User: The target is a bacterial DUF5615 domain-containing protein, or possibly one domain of it: MKFLLDMGVGQSTAAFLRDRGHDAVHLRERGLQRLPDEEIIEEAQKEGRIILTHDLDFGRLIALSRKRLPSVITLRLDNMQATNVNHYVIEVLAQFSSALEAGALVSVNERAIRVRHLPIE

The starting design is an 89-residue minibinder: NERREAWEDTDIVFDMLEEQAAFVREVRKRGLSAEELRRVLERQREESLAERYRELLAQGYSRERARRVTAMAREAISILIDRVVARAQ

In silico complex, binder last:
Amino acid sequence: MKFLLDMGVGQSTAAFLRDRGHDAVHLRERGLQRLPDEEIIEEAQKEGRIILTHDLDFGRLIALSRKRLPSVITLRLDNMQATNVNHYVIEVLAQFSSALEAGALVSVNERAIRVRHLPIE
Amino acid sequence: NERREAWEDTDIVFDMLEEQAAFVREVRKRGLSAEELRRVLERQREESLAERYRELLAQGYSRERARRVTAMAREAISILIDRVVARAQ
Repeated sequence: MKFLLDMGVGQSTAAFLRDRGHDAVHLRERGLQRLPDEEIIEEAQKEGRIILTHDLDFGRLIALSRKRLPSVITLRLDNMQATNVNHYVIEVLAQFSSALEAGALVSVNERAIRVRHLPIE
Repeated sequence: NERREAWEDTDIVFDMLEEQAAFVREVRKRGLSAEELRRVLERQREESLAERYRELLAQGYSRERARRVTAMAREAISILIDRVVARAQ
């Protein structure tokens, strides 16, 4: 699968995903760390990338746009260290890869994974 | 903590947006004009916001927090209504 990781997620998670055969890039690796959220969404959409983020704004912007893509995984974890993040990312991909390909907002915390299908209306 | 509150508040906004979207799907079956559609959707928006505001206060939210959450929801729902009405024209 293809991913775009924002500044709230560690670059080592991008490497972790690449080691597992995914096409993952981090905003810092692309020099995009200063782009507004709307432009980051456009980049992810152009490349068919799932956004992986700790920031609530991406999901809201996509939901209001009525677009089916890009999908977003929002990490709502108290512990954002890479080993913990990587564990939850693998769980999300194992359970919801089809939803993410079809268009979904996925949020995950220590208690649950919540899936909202796109577009909203 | 403040981050957990922001996550909870965002979930409320998403829940209300999804509820309004479901209401839009039902109302579209009525074949209303764009003007009638906007009026019906805006009325439902305000009724839902007023009800949710009261529920948040009952759950122990401060007036400030409840107003902030319902303001965020009003903005999101209003954008949905504008787009739905524009497509009906």

What does the site look like?

Reply: It is rich in arginine, with several nonpolar side chains. Target helices contribute G59, R60, A63, L64 and S65, strands contribute L75, L105, R114 and R116, and loops contribute H54, L56, R66, R76, D78, R111, I120 and E121. All structures and binding outcomes here are computed by structure prediction, not measured.

User: The starting design is our running best. What happens with D11E, E18D and A21G in its first helix?

Reply: This mutant ranks lower. Two acidic side chains change length, and glycine may loosen the helix. Neither design has a reliable placement on the target, so contacts cannot explain the drop.

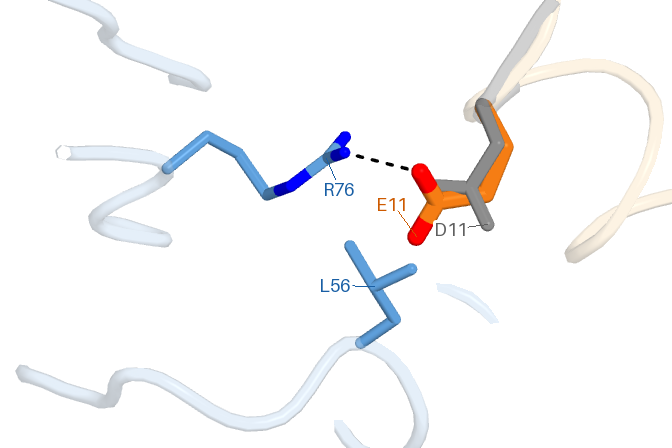
D11E near target L56 and R76, with the old binder laid onto the new pose; close-ups show old side chains in gray, new ones in orange and target residues in blue. The close-ups each come from a single predicted structure, whose polar contacts are dashed; a bond that most other predictions lack is treated as absent in the text.

User: What about W7Y, in the same helix?

Reply: It is predicted to impair binding. Tyrosine offers a smaller aromatic ring and a hydroxyl, but the pose remains uncertain and the cause unclear.

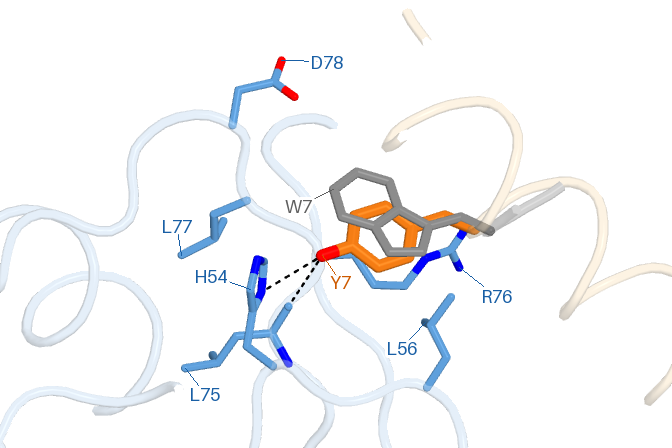
W7Y with target H54, L56, L75, R76, L77 and D78.

User: And W7M?

Reply: That is expected to reduce affinity too. A flexible, nonpolar chain replaces the rings, again with no trustworthy contacts to compare.

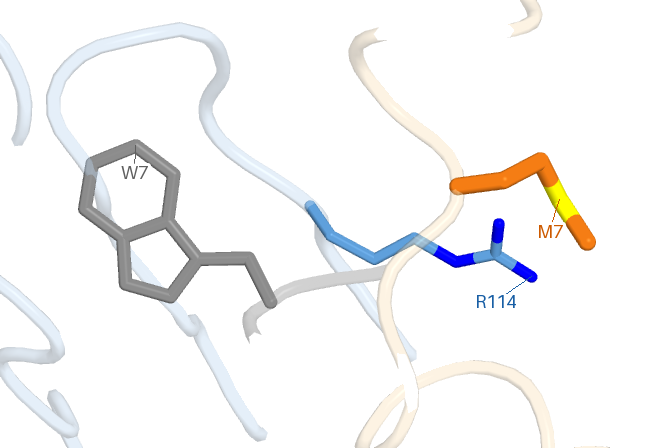
W7M near target R114, with the old binder laid onto the new pose.

User: How do R45K and A50N fare in the second helix?

Reply: The ranking is about the same. One change keeps a positive charge and the other adds a polar amide, but the binder still finds no definite position. The starting design stays.

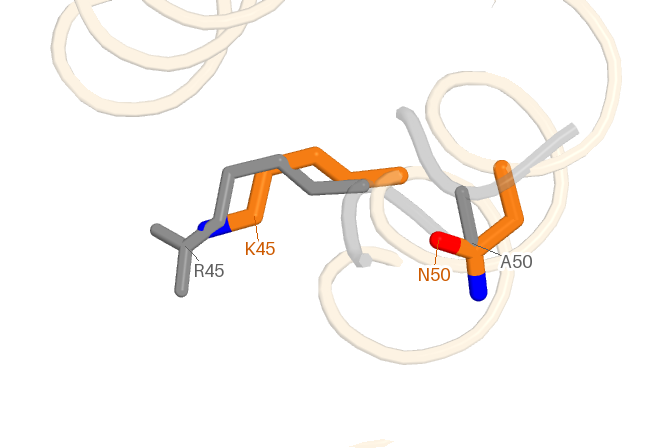
R45K and A50N, with no target residue close enough to draw.

User: What if the first helix takes R3L and W7L?

Reply: The pair ranks lower. The helix loses a charge and an aromatic side chain near its start, and without a dependable pose neither loss can be singled out.

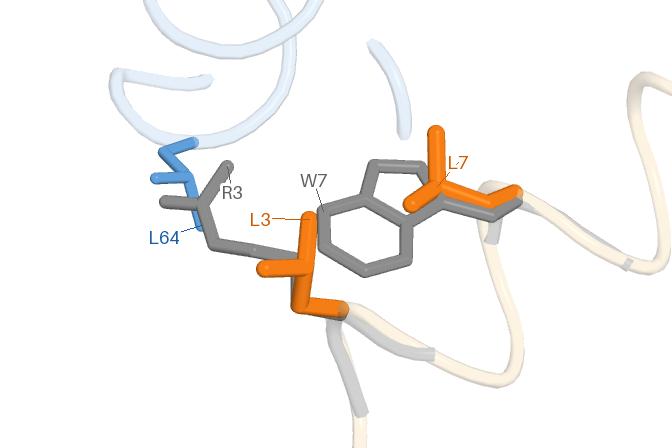
W7L and R3L near target L64, with the old binder laid onto the new pose.

User: What do D11N and L17N do?

Reply: Together they are predicted to impair binding. Neutral amides replace an acid and a nonpolar side chain in the first helix. Losing negative charge could matter against so many target arginines, but no reliable contacts confirm that.

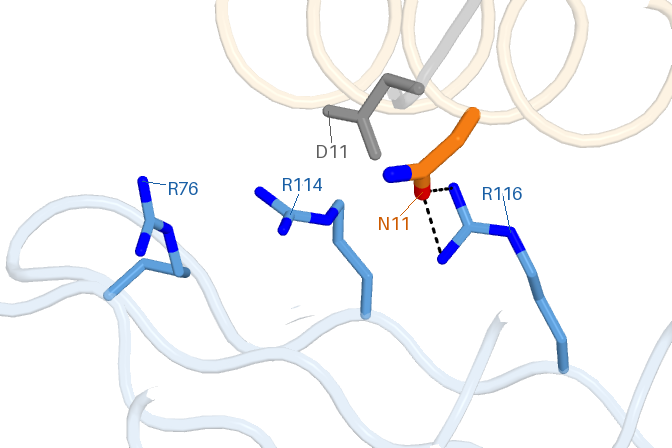
D11N with target R76, R114 and R116.

User: And R30E, late in the first helix?

Reply: Predicted binding is essentially unchanged, and the pose stays unresolved. Making the binder more negative is evidently not enough at this position.

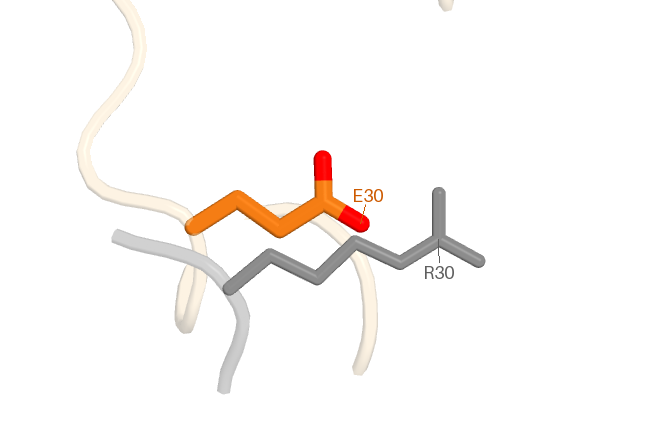
R30E, with no target residue near enough to show.

User: Suppose D11N is paired with R83M, in the third helix.

Reply: Affinity is expected to fall, with the placement still uncertain. Both mutants carrying D11N rank lower, which hints that the acid is useful, although each includes another change. The starting design remains the running best.

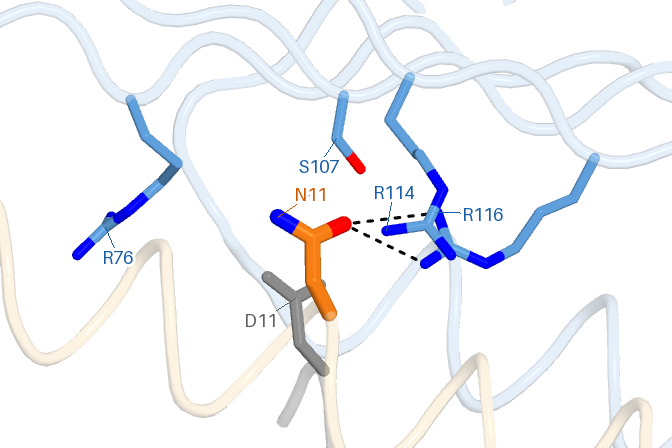
D11N among target R76, S107, R114 and R116.

User: What about F14L in the first helix, with L80F and V84H in the third?

Reply: This mutant ranks far higher and becomes the running best. A confident pose appears where there was none. Binder L14 rests against target R116, F80 lies against target E121, and H84 grazes target R66 and E121.

Long charged side chains have hydrocarbon stems that nonpolar groups can cover. Leucine may fit beside the target's R116 more easily than phenylalanine, while the new ring at 80 may help seat the third helix. The three changes share the credit.

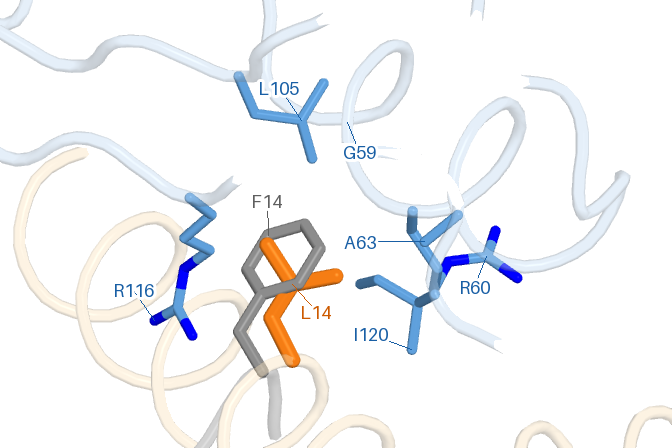
F14L with target G59, R60, A63, L105, R116 and I120.

User: On that new background, what do W7L and R83M do?

Reply: They are predicted to impair binding severely. In the running best, W7 lies against target H54, L56 and R76, and R83 hydrogen-bonds to the backbone of target L64. Leucine is smaller than tryptophan, and methionine cannot donate that bond. The mutant loses its defined pose, though which change is responsible is unknown.

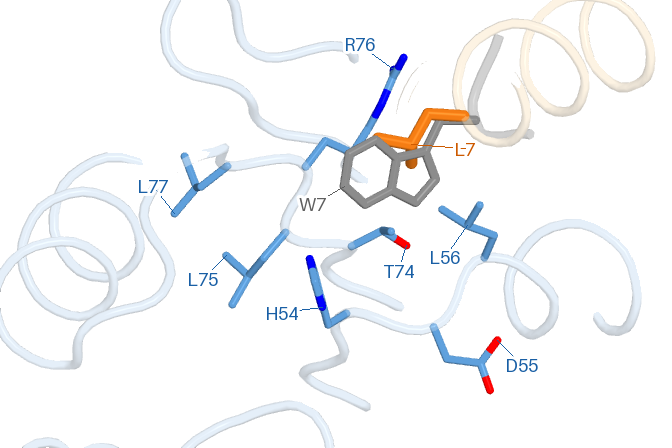
W7L with target H54, D55, L56, T74, L75, R76 and L77.

User: How about Y61F, in a loop, and I79L, in the third helix?

Reply: They leave the ranking about level. Binder position 61 has no lasting target contact with either ring. I79 touches target L64, whereas L79 makes no consistent contact. Binder L17, A21 and R87 also lose their packing against target L64, I120 and R66, respectively. The contacts do not explain why this costs so little, and neither change is kept.

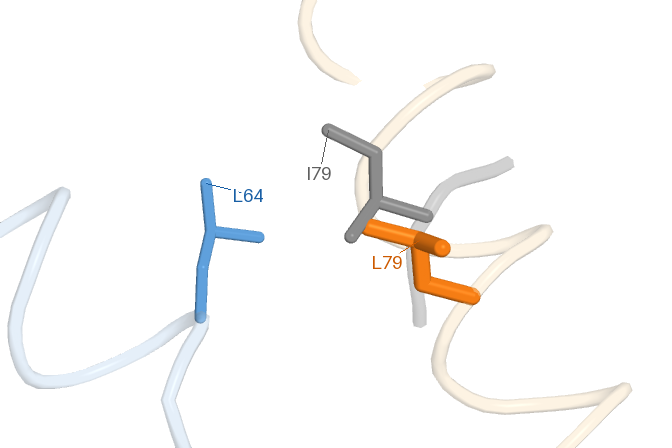
I79L beside target L64.

User: What comes of R25Q in the first helix and R87E in the third?

Reply: These are expected to enhance affinity, and the mutant becomes the running best. Binder R87 presses a positive charge close to target R66, while E87 forms a salt bridge with it. Position 25 only brushes target E121 either way, and binder H84 gains a hydrogen bond to that residue's backbone. Turning repulsion into attraction is the likeliest explanation, though R87E is not tested alone.

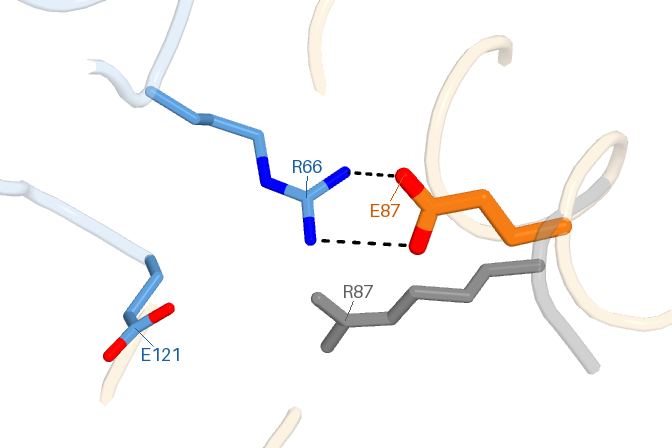
R87E with target R66 and E121.

User: And D11H, F80Y and E87P together?

Reply: The mutant ranks far lower. Binder D11 forms salt bridges with target R76 and R116. H11 loses both, although it hydrogen-bonds to R116 and leans on target R114. Y80 adds a hydrogen bond to the backbone of target E121 but gives up F80's contact with target R66. P87 loses the salt bridge to that arginine and may distort the helix.

Elsewhere, binder R4 loses its bridges to target D78 and E110, W7 shifts from target H54 toward N109 and R114, and binder R3 nears the like charge of target R76. The lost charge pairs plausibly outweigh the new contacts.

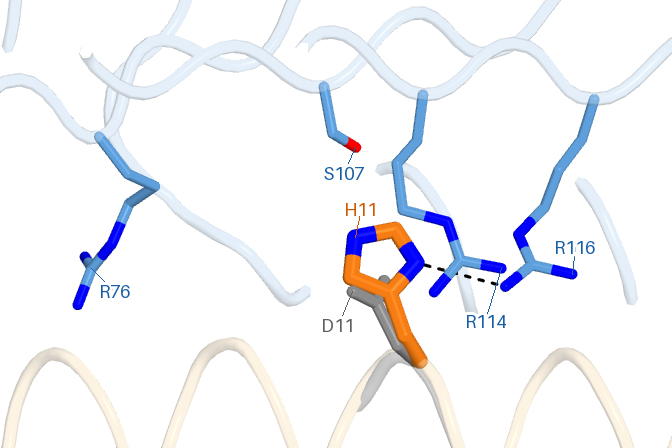
D11H with target R76, S107, R114 and R116.

User: What happens with L17M, R83F and E87D?

Reply: Expected affinity holds about steady, so they are not carried forward. Binder M17 keeps L17's contact with target L64 and also reaches A63. F83 trades the hydrogen bond to target L64's backbone for packing against target R66. The shorter D87 loses the salt bridge to that arginine.

Binder L14 and F80 pick up target L105 and I120, respectively, while A21 loses target I120 and H84 loses target R66. Added packing may offset the polar losses, so the bonds at 83 and 87 do not appear indispensable.

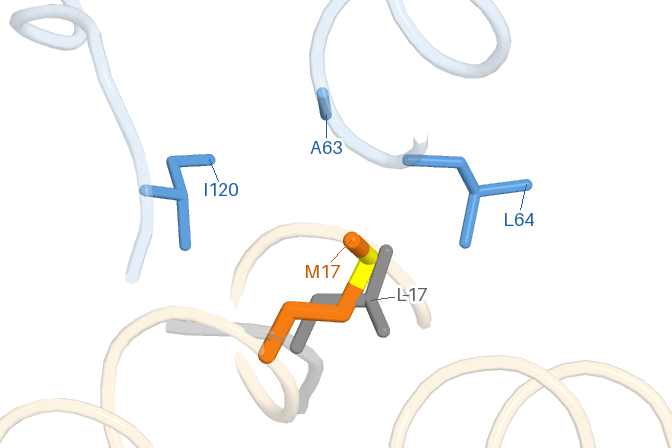
L17M with target A63, L64 and I120.

User: What about L14I, A21L and R83K?

Reply: A large loss of affinity is predicted, and no reliable pose survives. In the running best, L14 sits against target R116, A21 against target I120 and E121, and R83 bonds to target L64's backbone. Isoleucine branches closer to the main chain, leucine may crowd the space alanine fills, and lysine has a smaller charged tip. Poor fit at 14 or 21 is plausible, but unproven.

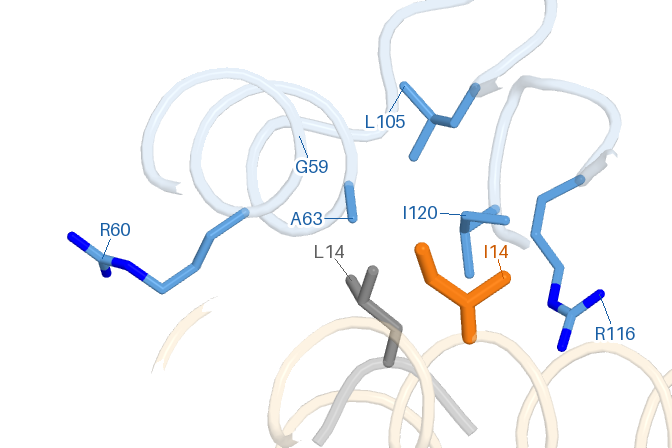
L14I with target G59, R60, A63, L105, R116 and I120.

User: And R3K on its own?

Reply: It ranks about the same. Binder R3 rests on target H54, and K3 hydrogen-bonds to it instead. Either long, basic side chain seems acceptable, and the running best keeps arginine.

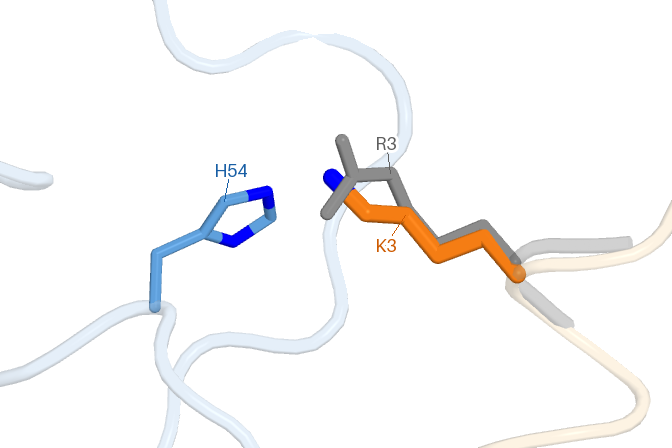
R3K beside target H54.

User: What does A76M do in the third helix?

Reply: It makes little difference to predicted binding. Binder A76 touches target L64, and the longer methionine also reaches target R60. Meanwhile, binder L17 moves off target L64 onto A63 and I120. The extra bulk seems to redistribute packing without improving it, and alanine stays.

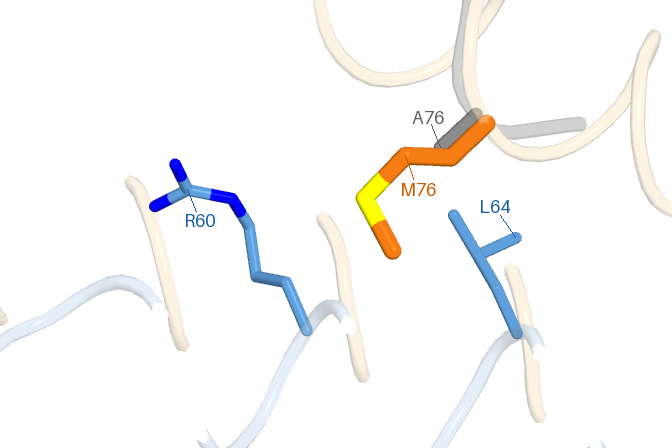
A76M with target R60 and L64.

User: How do L14V, A21V and F80E fare?

Reply: They are expected to reduce affinity sharply. The pose becomes undefined, so the packing of binder L14 on target R116, A21 on target I120 and E121, and F80 on target R66 and E121 is no longer supported. Valine is less comfortable in a helix than leucine or alanine, and E80 could repel target E121. Both mutants that alter 14 and 21 together rank far lower, which suggests shape matters at one or both.

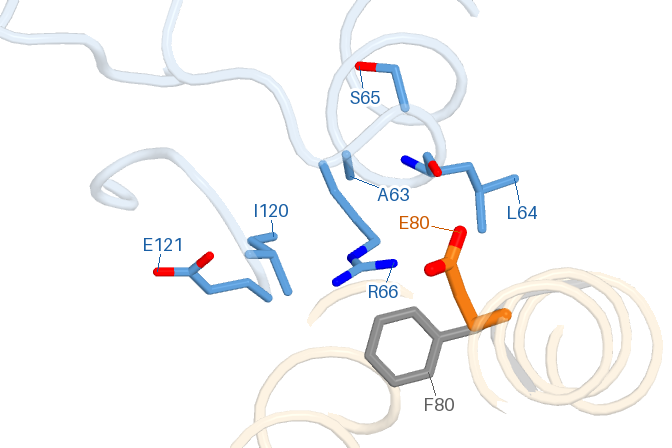
F80E with target A63, L64, S65, R66, I120 and E121, the mutant laid onto the earlier design's pose.

User: What about W7E?

Reply: It is predicted to improve binding greatly, and becomes the running best. Binder W7 contacts target H54, L56 and R76, while E7 keeps only the latter two. Binder R3 now hydrogen-bonds to the backbones of target H54 and L75 and lies against target L56, although binder R4 loses its bridge to target E110.

Removing the rings may let R3 settle in. Size alone is an unlikely explanation, since mutants with tyrosine, methionine or leucine here rank lower, albeit on earlier backgrounds and with other changes accompanying leucine. Negative charge near target R76 probably helps, though E7 shows no salt bridge.

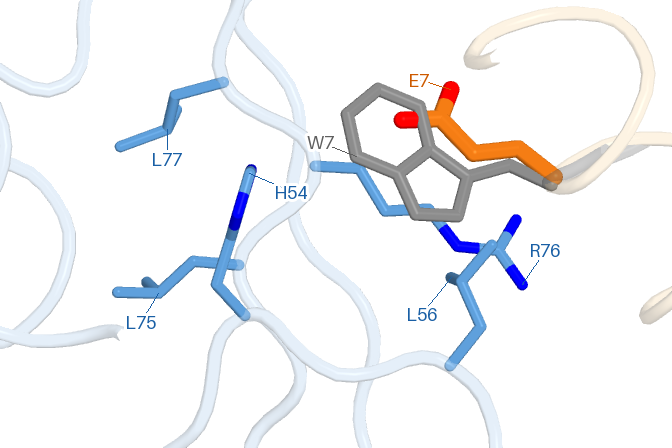
W7E with target H54, L56, L75, R76 and L77.

User: Which design is best overall?

Reply: The one carrying W7E, F14L, R25Q, L80F, V84H and R87E. It ranks far higher than the start, with a confidently predicted interface: NERREAEEDTDIVLDMLEEQAAFVQEVRKRGLSAEELRRVLERQREESLAERYRELLAQGYSRERARRVTAMAREAISIFIDRHVAEAQ

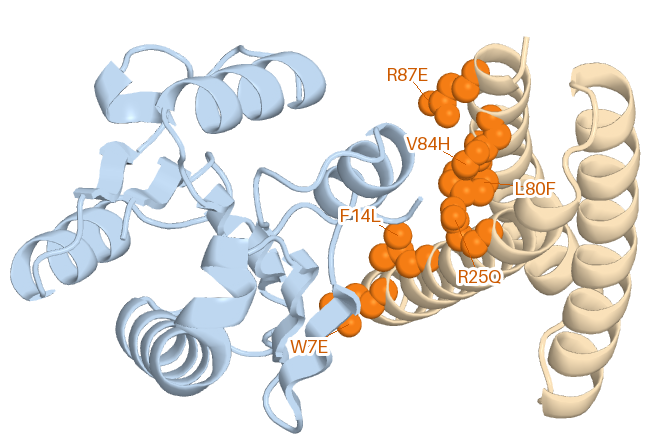
The whole final complex, with the target pale blue, the binder pale orange and side chains that differ from the start as orange spheres.

User: So what does this target want from a binder?

Reply: The predictions favor acids along the first helix, facing the target's arginines. Binder D11 bridges to target R76, R114 and R116, D15 to the latter two, and E18 to R116. Glutamate at 7 has the most direct support, coming from a single change. Nearby, basic side chains suit positions 3 and 4, with R3 bonding to the target backbone and R4 pairing with target D78.

Nonpolar contacts favor leucine at 14 against target L105 and R116, and a small alanine at 21 against target I120 and E121. Binder L17, A76 and I79 surround target L64, with some tolerance for other nonpolar residues. The third helix also offers F80 and H84 to target R66 and E121, R83 to target L64's backbone, and E87 as a charge partner for target R66.

The predictions argue against aromatic or nonpolar residues at 7. More tentatively, because the changes come in groups, they disfavor losing the acid at 11, isoleucine or valine at 14, extra bulk at 21, an acid at 80, and arginine or proline at 87.